Scientist: The target is a SpoU-type tRNA/rRNA methyltransferase domain-containing protein from the bacterial candidate phyla, and the binder is a 68-residue minibinder.

Target sequence: MHSLHFVAVNIRSAHNVGSLFRTADALGVAKIWLTGYTPTPEHAQVKKTALGAETSVPWEHVTDPIECLERLRRDGVRLVALEKADRSTDLADYVPVFPIALVLGNEVDGLTTMQIARCDEVVSIRQHGKKESLNVTIAAAIAAWGILNR

Starting binder: MESDAEQVAEILQRLFRGRRDSPGGRGRRNADGAKSDEDQIASARRLFKLLLEQLRDEDEERRERRRQ

Predicted starting complex, target first:
């Protein structure tokens, strides 16, 4: 079984968290880890945008993002940051090794250098030219699809 | 919104073509290669619909914030 988790690190928008749940439900993501100040389904705005997906997709809140990453690593889960970085691999060339946790940074700052350093791999979605950065939930959906359908 | 949708479509087309042309993809994981291709196309179509809906919802939320 190809197991993929999402790890949301300090995502700001309850709307984006709700969208992440809908994506996870649609693609068969096994669990969402909501870390730091990321809103949880206990907040009304997350429930409003998740449209029931929050009851289908297992989730857990972990206050410290680094602690969450360390727990997953100890459990044998490969940590893959979705971020533009010097060592990033384009998603099109990435060959997944399951189980995987896809690590997602917040809408403004992404992942910190320390958070990226804790990940086994870094993957980015290559885009041509001057195109604007993708919203984190859109990027997560594309990456999860690409990973699960290799 | 239209530019974002075009951006997403281009990315998905590139990823779909890469998957079809990968060495593992050409040898095919099963004897029903056409069935596997149909599953992949259906999966990509579902993803694209999901993403278009999310882009529309984001655009509507932005417009509502400006009115408020």

How does the binder sit?

Colleague: Every structure and outcome here is a model's prediction, with nothing measured at the bench. Two binder helices meet the target. On helix 1, I11, L12 and L15 cover a hydrophobic patch that includes target L91, L134 and I142, while binder Q7 hydrogen-bonds to target Q127 and binder R14 pairs with target D90. On helix 2, L47, L51 and L55 lie along the target helix bearing I138, I142 and W145. Binder E53 and D57 form salt bridges with target R22.

Scientist: What does the binder replacement E61→A do?

Colleague: Predicted affinity stays about level, so the starting design remains the incumbent, our best so far. Late in helix 2, the glutamate rests against target H15 and hydrogen-bonds to it. Alanine hardly reaches that histidine, which suggests the interaction contributes little.

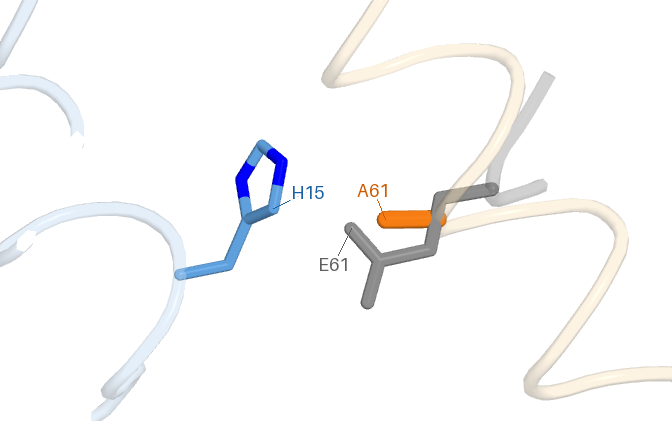
E61→A beside target H15, with the old side chain gray, the new one orange and target residues blue. Here and below, any dashes link polar atoms that lie close in one sampled model; only those that persist from model to model count as bonds in the text.

Scientist: And L47→V, also on helix 2?

Colleague: Predicted affinity decreases. The leucine nestles among target L27, A141 and W145, whereas the mutant cannot be placed reliably. Valine is shorter and less favorable in a helix, so it may leave that hollow underfilled.

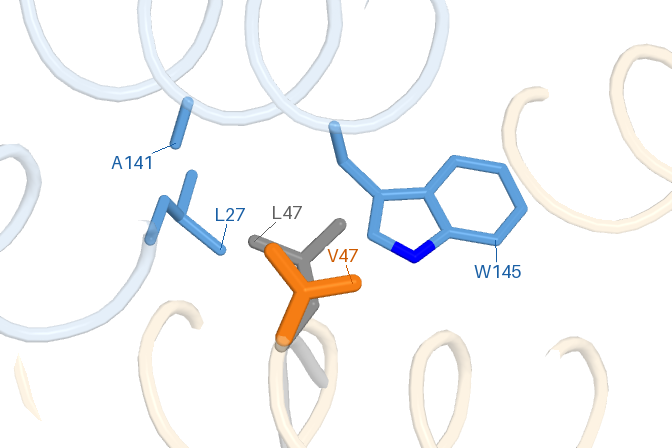
L47→V with target L27, A141 and W145.

Scientist: What about reversing a charge on helix 1 with R14→D?

Colleague: That decreases predicted affinity. Arginine makes a salt bridge with target D90 and a hydrogen bond to the backbone of target R126. The mutant's pose is uncertain, but aspartate would probably forfeit both and put like charges near each other.

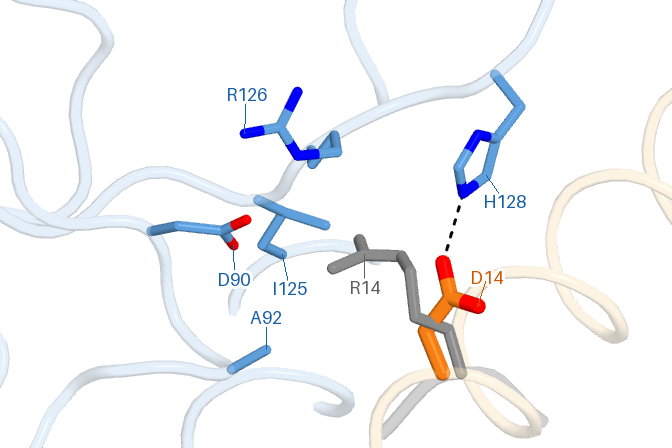
R14→D with target residues including D90 and R126.

Scientist: How do F16→Y and D57→N fare together?

Colleague: Predicted affinity decreases, and the incumbent stays. Binder F16, on helix 1, only grazes target W145, while binder D57, on helix 2, pairs with target R22. Neutralizing the aspartate is a plausible cost, but the mutant has no dependable pose, and neither replacement can be blamed alone.

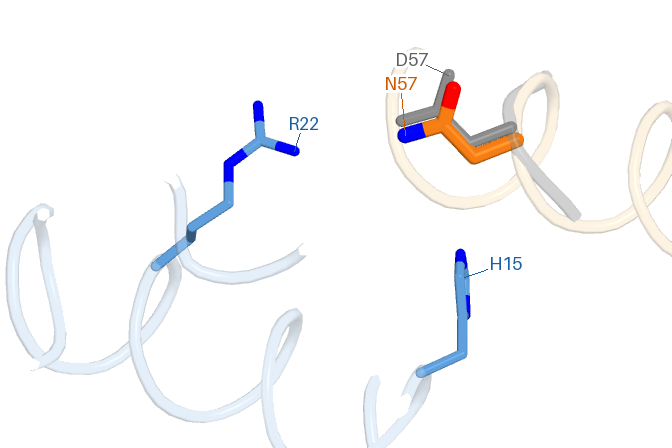
D57→N with target H15 and R22.

Scientist: And G18→A with L50→H?

Colleague: Predicted affinity increases, making this mutant the incumbent. On helix 1, glycine has no steady contact, and alanine just brushes target A92; it may also steady the helix. On helix 2, leucine lies against target T23, whereas histidine hydrogen-bonds to that threonine and leans on target R22, which seems to suit this partly polar spot. Elsewhere, binder Q7 shifts its packing from target K131 to Q127, and binder S43 loses its hydrogen bond to target N149. The credit belongs to the pair.

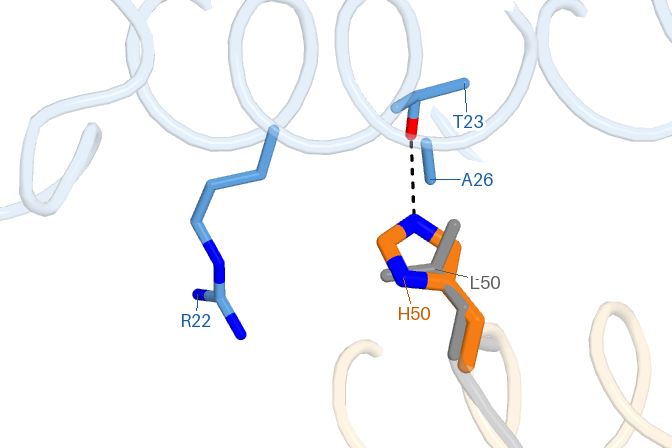
L50→H with target R22, T23 and A26.

Scientist: From there, what happens with H50→N and E53→S?

Colleague: There is a large decrease in predicted affinity. The incumbent's H50 engages target R22 and T23, while its E53 now scarcely reaches that arginine. No convincing pose emerges for the mutant. Losing the ring, removing a negative charge and weakening helix 2 could all contribute.

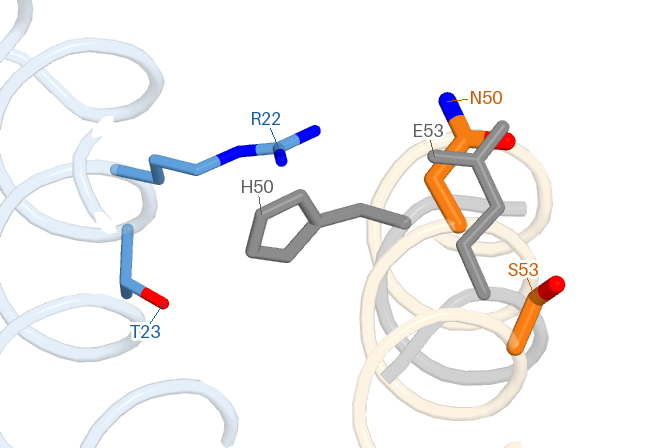
H50→N and E53→S with target R22 and T23.

Scientist: What does A18→L do?

Colleague: It decreases predicted affinity, so alanine stays. Leucine settles against target A92, which alanine only brushes. The added contact doesn't explain the result.

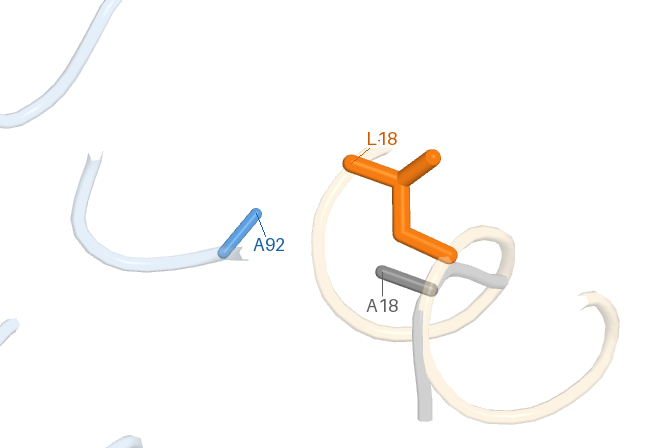
A18→L beside target A92.

Scientist: And L15→F, a turn earlier on helix 1?

Colleague: Predicted affinity decreases sharply. Leucine fits against target L91 and A92, but with phenylalanine the binder's placement becomes doubtful. The rigid ring is probably too bulky for that space.

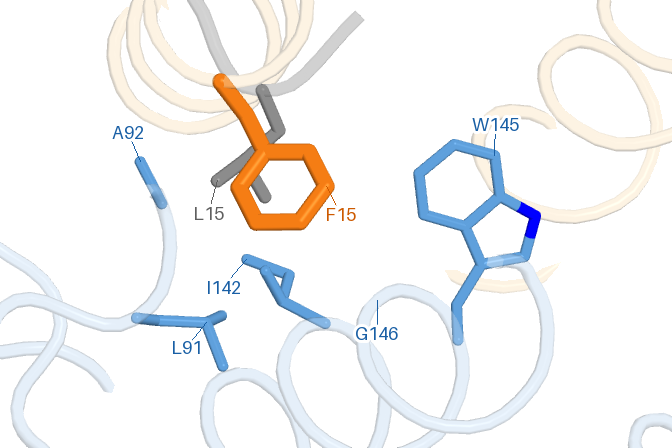
L15→F with target residues including L91, A92 and W145.

Scientist: How about H50→Y?

Colleague: Predicted affinity is essentially unchanged, and histidine is retained. Tyrosine keeps a hydrogen bond to target T23, adds one to its backbone, and lies against it instead of target R22. Meanwhile binder L47 loses its packing with target A141, and binder Q54 its contacts with target T23 and I138. Gains and losses may cancel.

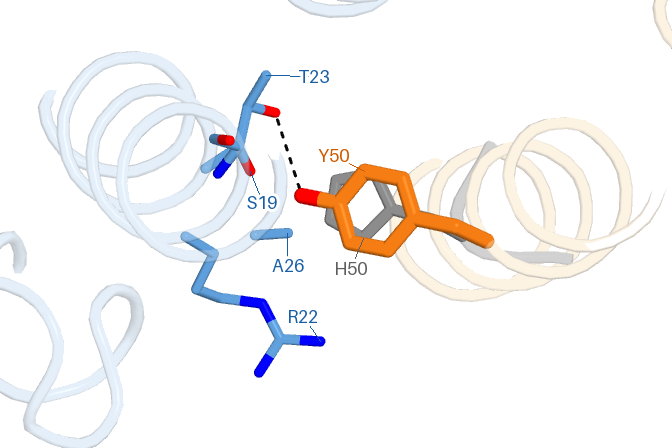
H50→Y with target S19, R22, T23 and A26.

Scientist: What comes of combining R28→N and L47→F?

Colleague: A decrease in predicted affinity. Binder R28, in a loop, skims target N149 and R150, and asparagine makes no lasting contact. At binder position 47, leucine sits on target A141 and W145, but phenylalanine meets target A26 and L27, and the pose shifts. Some packing appears, including binder F16 against target W145, but binder L12 leaves target I142, and hydrogen bonds from binder R19 and S43 are lost. The ring may push the binder out of position, though the loop replacement could matter too.

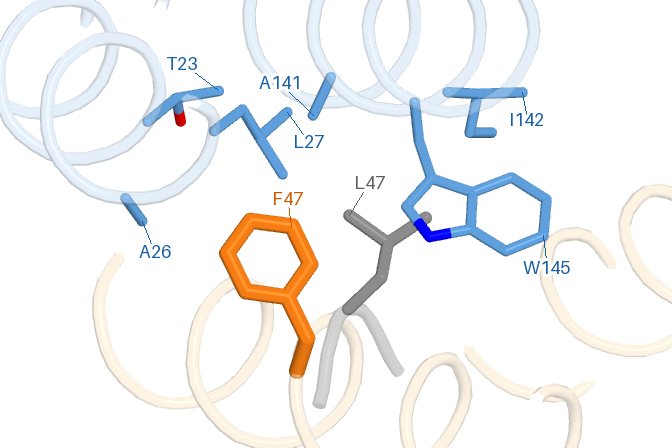
L47→F with target residues including A26, L27, A141 and W145.

Scientist: And L55→V?

Colleague: Predicted affinity decreases greatly. This helix 2 leucine rests on target I138, and the mutant has no trustworthy pose. Valine presumably falls short of the isoleucine or disturbs the helix, despite being hydrophobic.

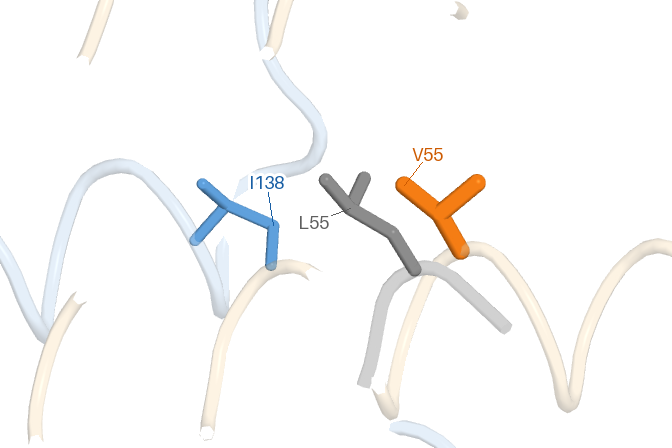
L55→V laid onto the earlier design's pose, beside target I138.

Scientist: What about V8→E on helix 1?

Colleague: It brings a steep decrease in predicted affinity. Valine makes only glancing contact with target L134, I138 and I142, but these are all hydrophobic. The mutant's placement is unresolved; a likely reason is the cost of burying a charge there. Even a lightly touching position can be chemically demanding.

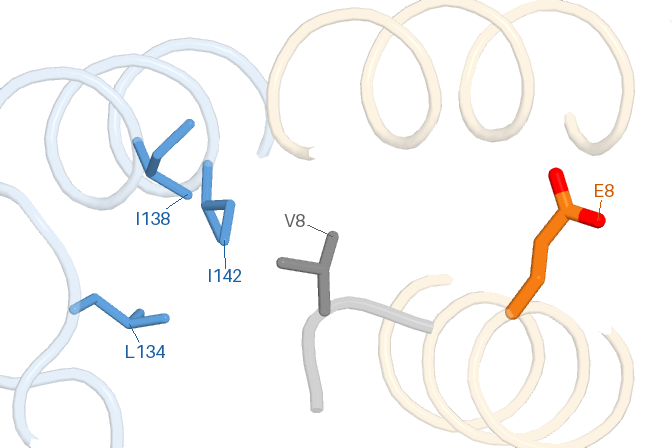
V8→E laid onto the earlier design's pose, with target L134, I138 and I142.

Scientist: Back on helix 2, what does L51→F do?

Colleague: Predicted affinity decreases markedly. Leucine sits against target I138 and I142, in the middle of the hydrophobic surface, and the mutant cannot be positioned with any certainty. There is probably too little room for a ring against those isoleucines.

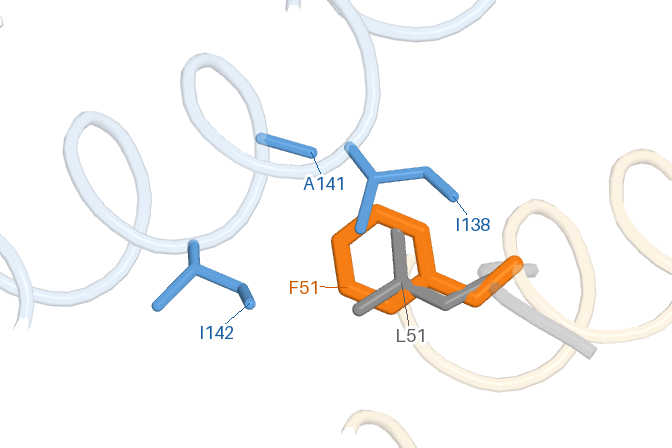
L51→F with target I138, A141 and I142.

Scientist: How does S43→D fare?

Colleague: Predicted affinity decreases by a wide margin. The serine, on helix 2, hydrogen-bonds to target W145, and the mutant finds no clear binding arrangement. Aspartate can accept hydrogen bonds too, but its charge and extra size may be hard to accommodate beside the tryptophan.

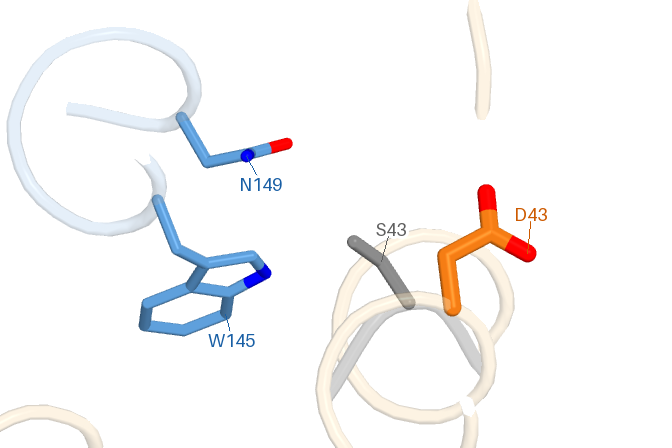
S43→D laid onto the earlier design's pose, with target W145 and N149.

Scientist: And next door, A44→L?

Colleague: Predicted affinity increases, and this becomes the incumbent. Both alanine and leucine lie against target W145, so there is no new partner. The larger side chain probably covers more of the broad aromatic ring.

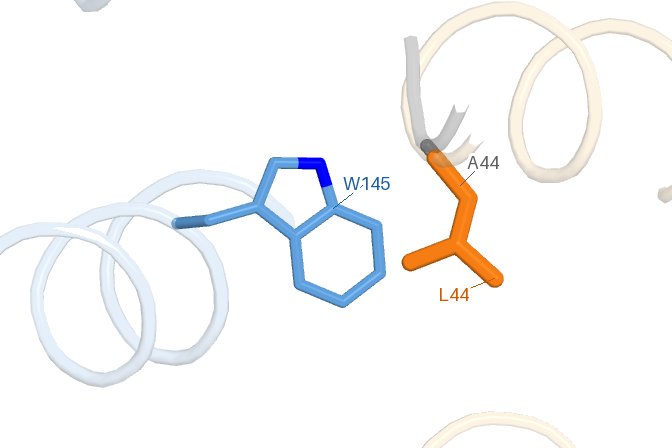
A44→L beside target W145.

Scientist: With binder L44 in place, what does L51→F do now?

Colleague: Again there is a large decrease in predicted affinity. The incumbent's leucine still lies on target I138 and I142, and the phenylalanine mutant still lacks a reliable pose. The same result in two backgrounds suggests a local limit on size or shape.

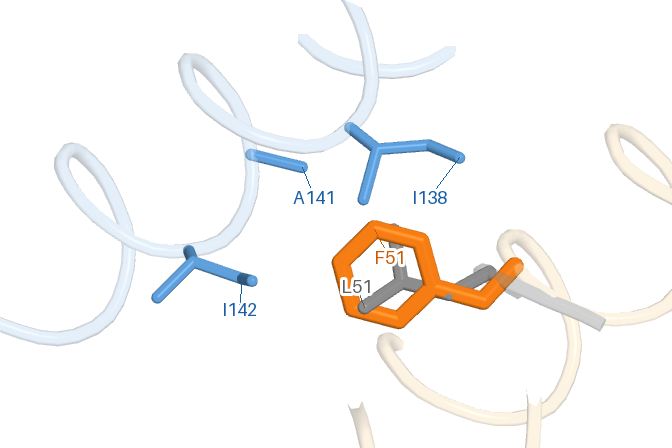
L51→F with target I138, A141 and I142.

Scientist: What about Q54→L, a turn further along?

Colleague: That increases predicted affinity, and the mutant takes over as incumbent. Glutamine hydrogen-bonds to target T23 and the backbone of target S19 while resting on target I138. Leucine gives up those bonds and packs against S19 and I138, and binder Q7 regains its packing with target K131. Extending the row of leucines seems worth more than the hydrogen bonds, perhaps because an amide has to shed water to make them.

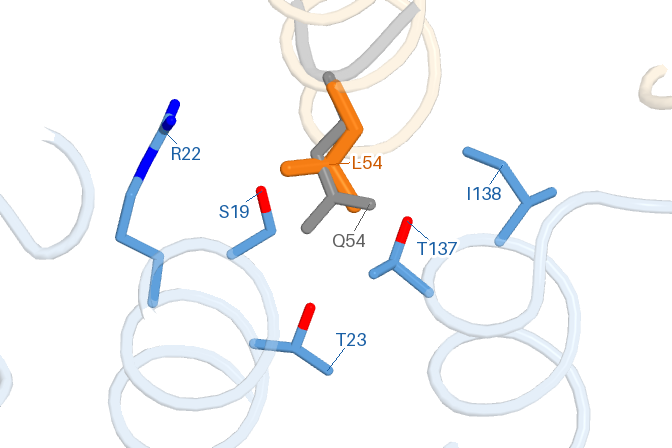
Q54→L with target residues including S19, T23 and I138.

Scientist: And R19→N together with E58→I?

Colleague: Predicted affinity holds about steady, so neither is carried forward. On helix 1, arginine lies along target W145, G146 and R150 and hydrogen-bonds to the backbones of target G146 and N149; asparagine has just a hydrogen bond to R150. On helix 2, isoleucine loses the glutamate's hydrogen bond to target N135 but still rests on it and also reaches target I138. Binder A18 settles onto target A92, while binder L54 leaves target S19. The replacements may offset each other, or each may matter little.

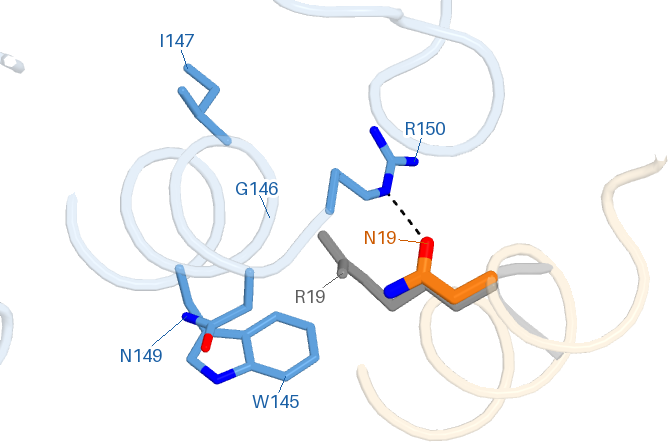
R19→N with target residues including W145, G146, N149 and R150.

Scientist: What happens with Q40→L and D57→E?

Colleague: There is no real change in predicted affinity, and the incumbent stands. On helix 2, Q40 only skims target N149, whereas leucine rests on target W145. Glutamate preserves the aspartate's salt bridge with target R22, and binder Q7 loses its packing with target K131. In this combination, extra contact with the tryptophan brings no evident benefit.

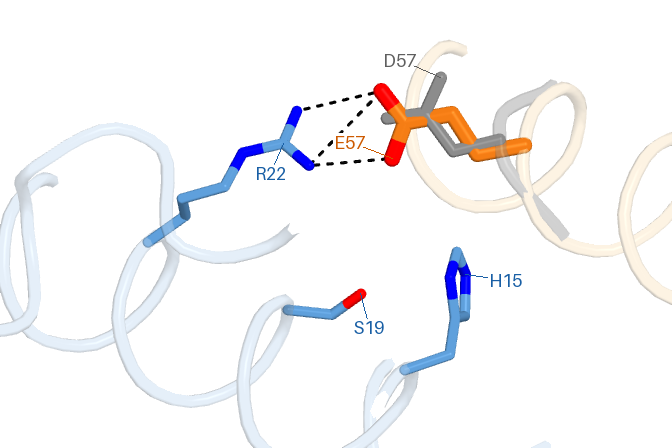
D57→E with target H15, S19 and R22.

Scientist: Which design comes out best overall?

Colleague: The incumbent carrying G18→A, A44→L, L50→H and Q54→L. Its predicted affinity is far above that of the starting design, and its interface is modelled with confidence.

Final binder: MESDAEQVAEILQRLFRARRDSPGGRGRRNADGAKSDEDQIASLRRLFKHLLELLRDEDEERRERRRQ

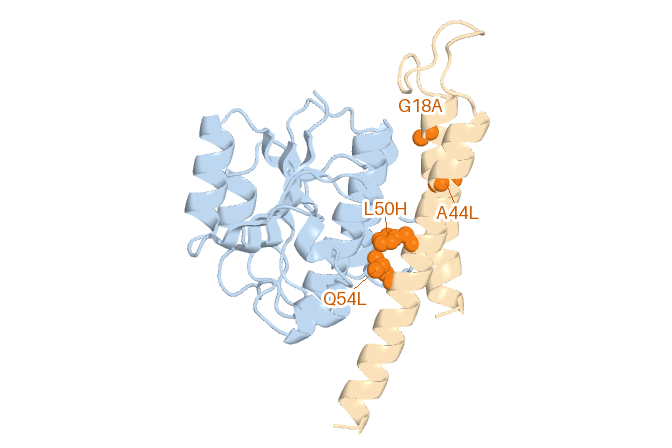
The whole final complex, with the target pale blue, the binder pale orange and side chains that differ from the start as orange spheres.

Scientist: So what does this target want from a binder?

Colleague: The predictions favor a closely fitted aliphatic surface over target L91, L134, I138, I142 and W145. Binder I11, L12 and L15 supply it from helix 1, and L44, L47, L51, L54 and L55 from helix 2. Leucines at 44 and 54 each increase predicted affinity as single replacements.

Around that core, they favor a positive binder residue at 14 for target D90, and a small one at 18. A ring that can hydrogen-bond to target T23 suits binder position 50, where histidine and tyrosine do about equally well. An acid at binder position 57 facing target R22 seems worth keeping, though that evidence comes only from paired replacements. Binder Q7 keeps its hydrogen bonds in the final design, while the side chain of binder E61 looks dispensable.

The predictions disfavor phenylalanine at binder positions 15 and 51, and possibly 47; valine at 47 or 55; and a negative charge at 8, 14 or 43. In the core, a side chain appears to need a matching size and shape as well as being hydrophobic.